Q: The target is an AMMECR1 domain-containing protein from Marinobacterium.

Target sequence: MSFSNQLLGEVHELARQSLLASFGRAVEPDEPKALEAPGCCFVTLTKHGALRGCIGSLEPHRSLARDVIENSRSAAFSDPRFPVLGESELGDLEIEVSILGPHREIRIASEQELLEALEPGIDGLVLVFEGRRATFLPSVWEQLAEPVDFLQALKRKAGLPEQFWSEDMRWYRYGVQRVGGWLIARG

Starting minibinder: VTKHEFDKIFNGYMTAVFLYSLKNKKAKALFEETSAVYKAQPGKITPEQVREFYDRLQEIKAQ

In silico complex, binder last:
Amino acid sequence: MSFSNQLLGEVHELARQSLLASFGRAVEPDEPKALEAPGCCFVTLTKHGALRGCIGSLEPHRSLARDVIENSRSAAFSDPRFPVLGESELGDLEIEVSILGPHREIRIASEQELLEALEPGIDGLVLVFEGRRATFLPSVWEQLAEPVDFLQALKRKAGLPEQFWSEDMRWYRYGVQRVGGWLIARG
Amino acid sequence: VTKHEFDKIFNGYMTAVFLYSLKNKKAKALFEETSAVYKAQPGKITPEQVREFYDRLQEIKAQ
């Protein structure tokens, strides 16, 4: 996945304008042509260093532009963990967009090969087995730095024993690019 | 919020409590309780329940 810094800046600006428009502080943004391809993202709002809302899509189902707009608004207004975002909070808000790359199958013959292929801090990982699906975003490496621990925990999240292995398991990797900053410029 | 968007929020909560449950017995108990509630009423978890579960996770983390 290789969004340029300019394009990442456009993503961040789109997220900013989506929220500001919801408060009447900007014009409703159009979907930029550069972001019309299908894609998915997470939008994270923080306030004073603490999580304030986080909504995202794990798979593409609309243009990346539309996903940025909608997830920005959902993080602000539809995250049940938090009150609806108020206009008085805007000056303290940071907004980050995490753009997920495509899932690519990891072709391996054994668990040892999978452990050797994983890139700590970089890979998102998906496990699919007999109707079970579980994933970890790359940020989980911060808590589970060793590939063995990461892999065993993902199996447990899927409801499988941590030592379980079957050649019928399917594994996918994906990357994430992030862009963030203040919702309202600080001077 | 749509049911689809709500399910995504709940899955995010479940990931967070699961990760903390790997090293905290109270979080493990909370994860098991939350999982049991979800299995008993698939697709019927309310926003109020998610907020309650999230608040309880934060209380455990503050200890």

A: All structures and outcomes here are computed predictions, with no binding measurements behind them.

Q: What do L22E, R51Y and Y54D do to the binder?

A: Together they are expected to hurt. In the starting binder, L22 rests on target L144, R51 hydrogen-bonds to the backbone of target P80, and Y54 lies against target R81 and F82. The candidate has no reliable placement, perhaps because two packing side chains become acidic. The starting design stays.

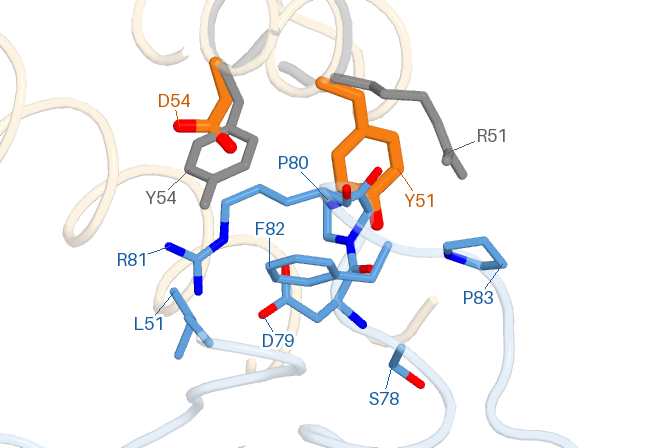
R51Y and Y54D overlaid on the earlier pose near target P80, R81 and F82, with old side chains gray, new ones orange and target residues blue. The close-ups each come from a single predicted structure, whose polar contacts are dashed; some don't hold up in repeat predictions, and the text doesn't count them.

Q: What about I9A, in helix 1?

A: It is expected to help greatly, and becomes the best design so far. Isoleucine touches target I55 and P80, while alanine keeps only P80. Binder E5 gains packing against target S74 and S78, though binder K8 loses its hydrogen bond to target S57. A smaller side chain may let the helix settle more comfortably.

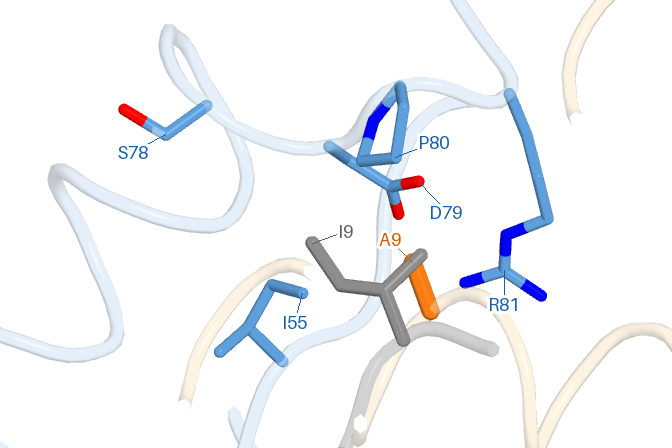
I9A beside target I55 and P80.

Q: And A9V?

A: This substitution is expected to hurt badly, so alanine stays. Valine reaches beyond target P80 to I55, D79 and R81, but binder E5 loses target S78 and binder R51 loses target F82. Like isoleucine, valine branches close to the backbone, and that bulk may disturb contacts elsewhere.

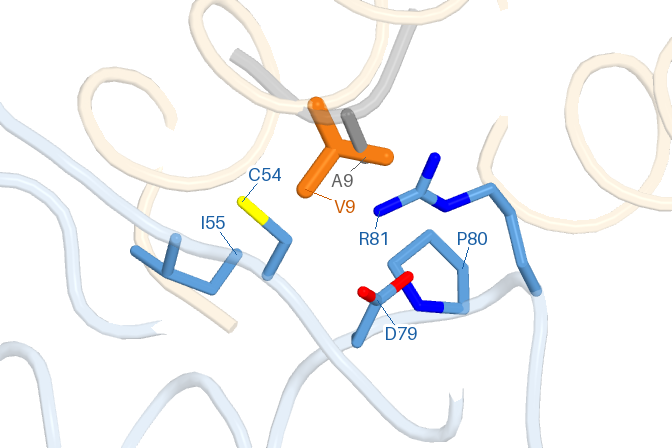
A9V among target I55, D79, P80 and R81.

Q: How does A9K with L19F fare?

A: The pair is expected to hurt severely and is dropped. Binder A9 sits on target P80, and binder L19 meets target F136, V140, Q143 and L144. Either larger replacement could crowd its site, but the candidate's position is too uncertain to tell.

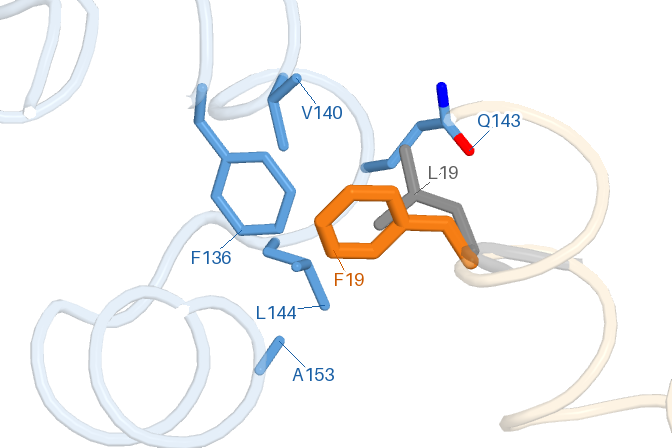
L19F overlaid on the earlier pose near target F136, V140, Q143 and L144.

Q: What about A9G, L19I and R51Q?

A: These are expected to hurt a great deal, leaving no dependable pose. Glycine removes the methyl group facing target P80 and may loosen the helix. Isoleucine reshapes a largely nonpolar contact, and glutamine shortens the side chain lying along target P80 to P83. No single substitution can be blamed.

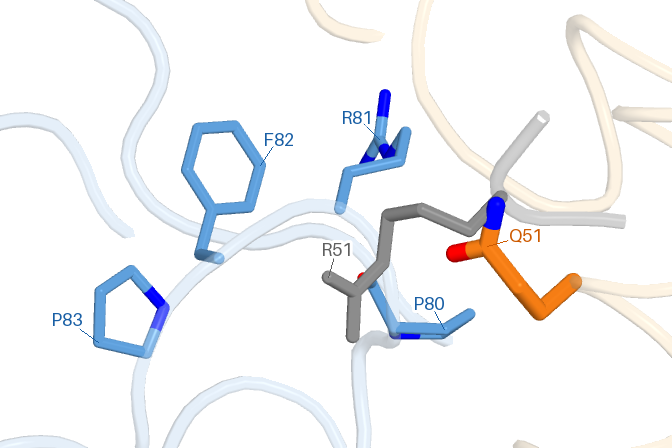
R51Q beside target P80, R81, F82 and P83.

Q: And G12Y alone?

A: It is expected to hurt sharply. Binder G12 only grazes target R81, yet with tyrosine no convincing complex forms in the prediction. There is probably no room for a ring here, so glycine stays.

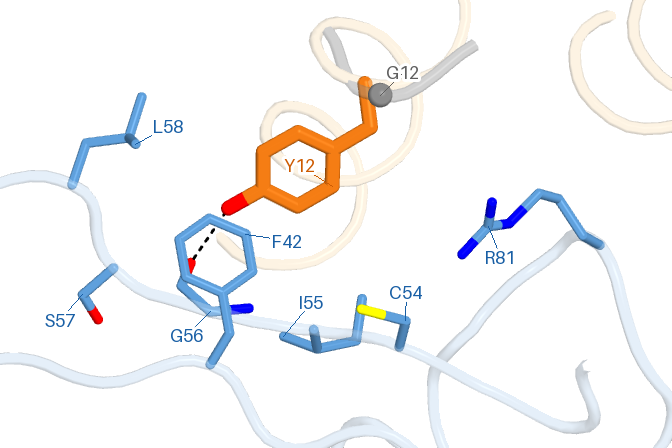
G12Y near target F42, I55 and R81.

Q: What follows from T15I with R51K?

A: This candidate is expected to hurt heavily, and its placement is unresolved. Binder T15 hydrogen-bonds to target K157, which isoleucine's side chain cannot do. Lysine keeps the charge of binder R51 but may not reproduce its hydrogen bonds to the target backbone at P80 and F82. Either change could matter.

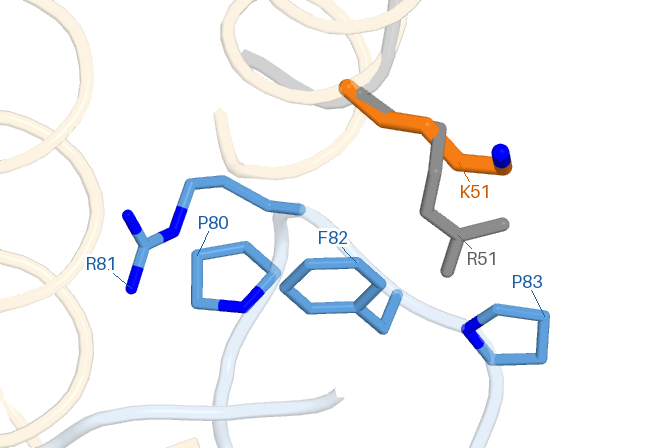
R51K overlaid on the earlier pose along target P80 to P83.

Q: How about A9G, V50M and R51P?

A: The combination is expected to hurt greatly, with no trustworthy pose. Methionine enlarges a residue that just brushes target P80 and R81, while glycine and proline remove side chains facing that same loop. Both also tend to destabilize helices, which may contribute.

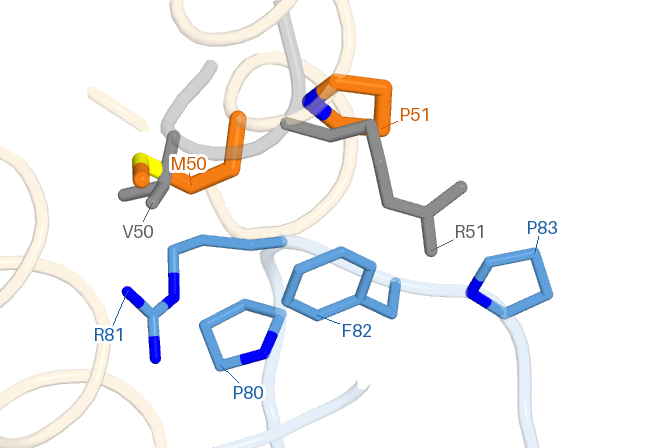
R51P and V50M near target P80 to P83.

Q: What does V1S do?

A: It is expected to hurt, so valine stays. At the binder's N-terminus, V1 leans on target S78, whereas serine finds no lasting partner. Binder R51 also loses its backbone hydrogen bonds, and binder K8 regains target S57 but approaches the like charge of target R62. Valine may help anchor this end.

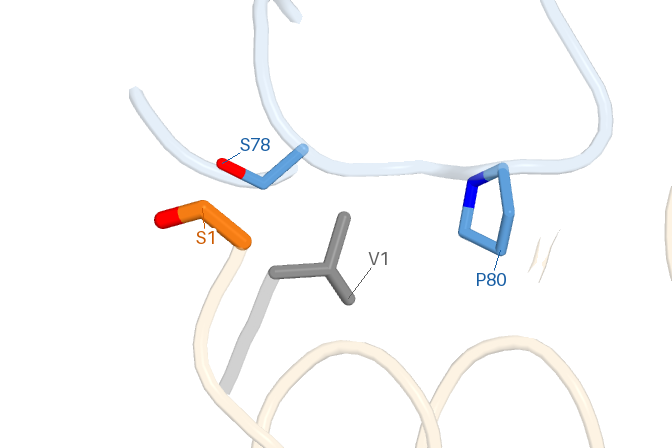
V1S near target S78 and P80.

Q: And T15Q, K23S and R51L?

A: They are expected to hurt severely, and the binder cannot be placed with confidence. Binder K23 only skims target Q143, so likelier causes are disturbing the hydrogen bond from binder T15 to target K157 or removing those from binder R51. The effects are not separated.

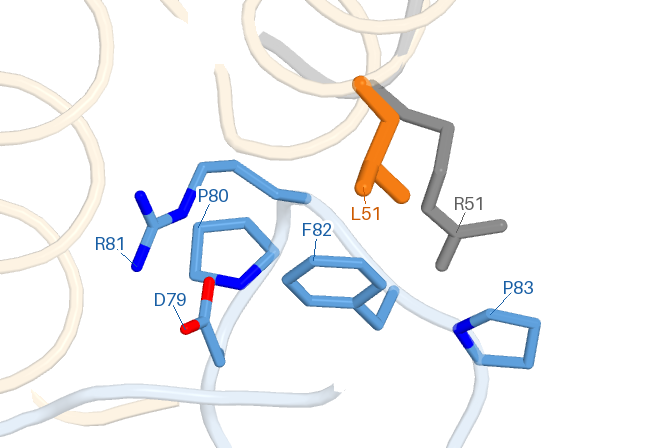
R51L overlaid on the earlier pose beside target D79 to P83.

Q: What about F18L with E52A?

A: This pair is expected to help, and both carry forward. Leucine keeps the ring's contacts with target A153, R156 and K157 and adds target F136, which binder L19 gives up. Binder H4 gains a hydrogen bond to the backbone of target G56, and binder A9 reaches target R81. Position 52, in helix 3, has no stable target contact either way, so leucine's fit is the more visible explanation, though it is not isolated.

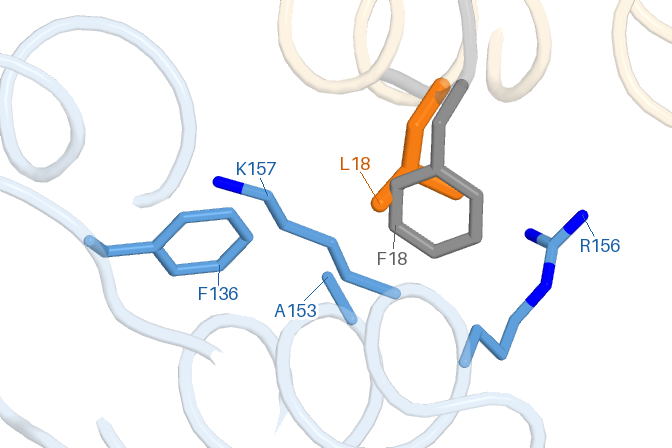
F18L among target F136, A153, R156 and K157.

Q: How do E5Q and L18F compare with that?

A: They are expected to hurt badly and are discarded. Both positions keep their partners, including the hydrogen bond from binder position 5 to target S74, so their own contacts do not explain it. Elsewhere, binder H4, A9 and T15 lose target G56, R81 and F136 respectively, while binder K8 gains contacts, suggesting a shift of helix 1.

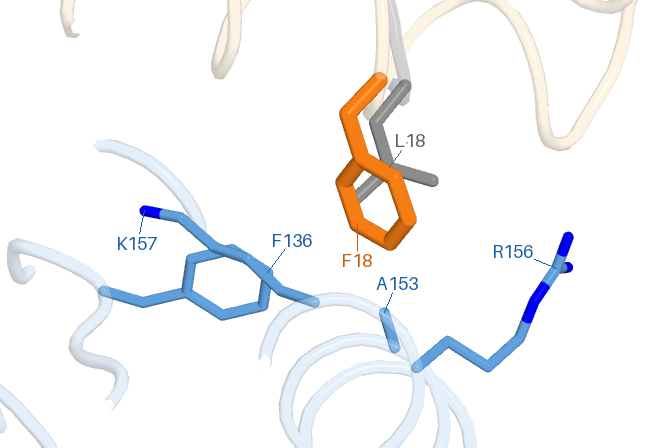
L18F among target F136, A153, R156 and K157.

Q: And N11D?

A: The substitution is expected to help and joins the best design so far. In helix 1, asparagine's hydrogen bond to target K157 becomes a salt bridge. Aspartate is nearly the same size, so the complementary charge probably accounts for the gain.

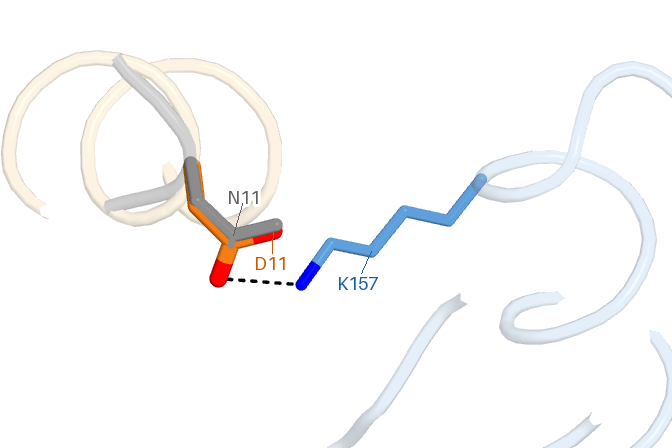
N11D beside target K157.

Q: What happens with F6V, K8I and S35E?

A: Together they are expected to help, and all are kept. Binder K8 hardly engages the target, whereas I8 nestles against its nonpolar F42 and I55. In helix 2, E35 forms a salt bridge with target R156 where serine had no steady partner. Position 6 still only grazes target P80. Some packing is lost, including binder L22 on target L144, but the new contacts plausibly outweigh it. Individual credit is uncertain.

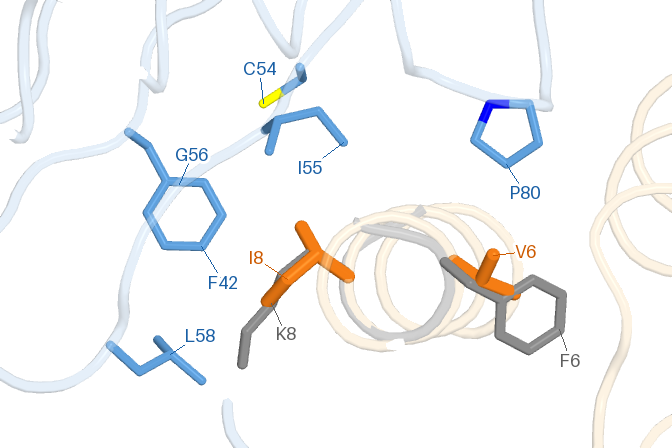
K8I and F6V near target F42, I55 and P80.

Q: What about R51Q by itself?

A: It is expected to make little difference, and arginine stays. Binder R51 lies against target P80, R81 and F82 and hydrogen-bonds to the R81 backbone, while glutamine merely brushes P80. Those contacts appear dispensable here. The earlier setback involving R51Q may therefore owe more to A9G or L19I, though the surrounding design has changed.

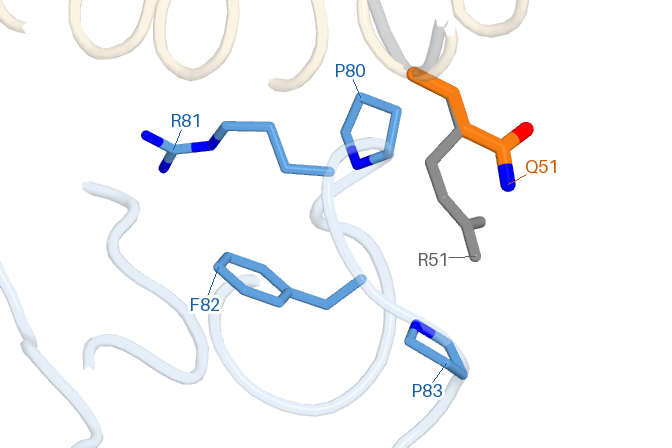
R51Q alongside target P80, R81 and F82.

Q: And F31Y, in helix 2?

A: This is expected to be about neutral, so phenylalanine remains. Both rings rest on target R156, and tyrosine adds a hydrogen bond to its backbone. That bond may only repay the cost of taking the hydroxyl out of water.

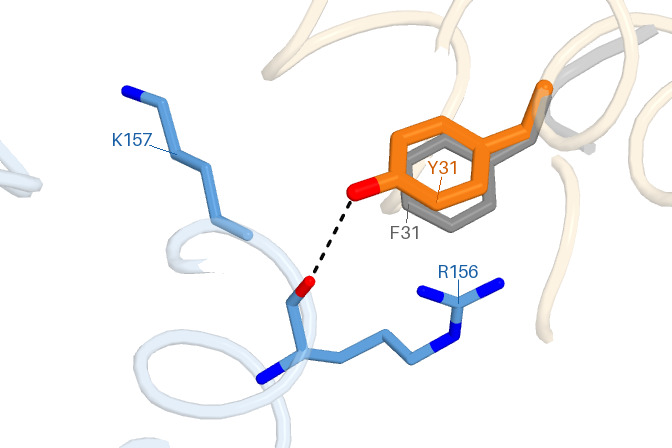
F31Y near target R156 and K157.

Q: How does A9W with T15Y fare?

A: It is expected to hurt greatly and is not adopted. Tryptophan keeps target P80 and trades target R81 for packing and a backbone hydrogen bond at target S78. Tyrosine keeps target F136 and adds V140, but loses the hydrogen bond to target K157. Binder V1 and E5 lose target S78, and binder I8 loses target F42, suggesting that the large rings displace the helix.

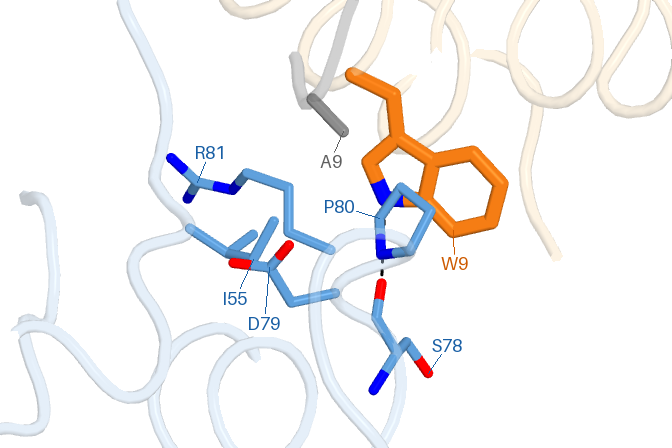
A9W near target S78, P80 and R81.

Q: Which design ranks best overall?

A: The one carrying F6V, K8I, I9A, N11D, F18L, S35E and E52A. It is predicted to be far better than the start, with a confidently modelled interface.

Its sequence: VTKHEVDIAFDGYMTAVLLYSLKNKKAKALFEETEAVYKAQPGKITPEQVRAFYDRLQEIKAQ

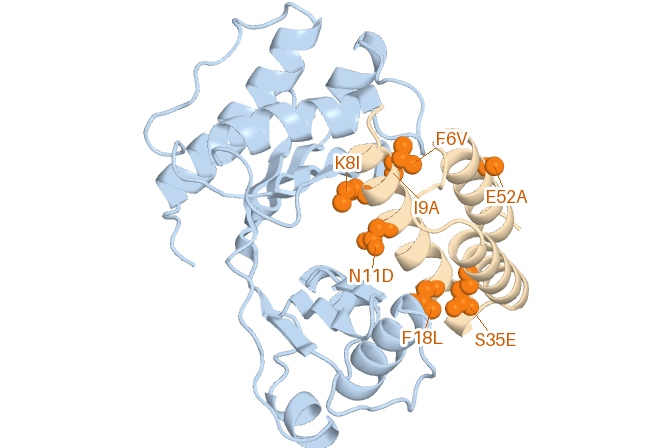
The whole final complex, with the target pale blue, the binder pale orange and side chains that differ from the start as orange spheres.

Q: What does this target want from a binder?

A: The predictions favor a closely fitting helix 1, with alanine at binder position 9 against target P80 and R81, and glycine at 12. Around these, they favor nonpolar packing: binder V1 on target S78, I8 on target F42 and I55, L18 on target A153 and K157, and L19 on target V140, Q143 and L144. Acidic side chains suit the target's basic pair, with binder D11 facing K157 and E35 facing R156. The best design also keeps hydrogen bonds from binder E5 to target S74 and from binder T15 to target K157. Support is most direct at positions 1, 9, 11 and 12, since the others change only in combinations.

In helix 3, binder V50, R51 and Y54 cover the target loop at P80 to F82, although glutamine does about as well at 51. The predictions disfavor branched or bulky residues at 9, tyrosine at 12 and serine at 1, and, less certainly, replacing T15 or putting proline in helix 3.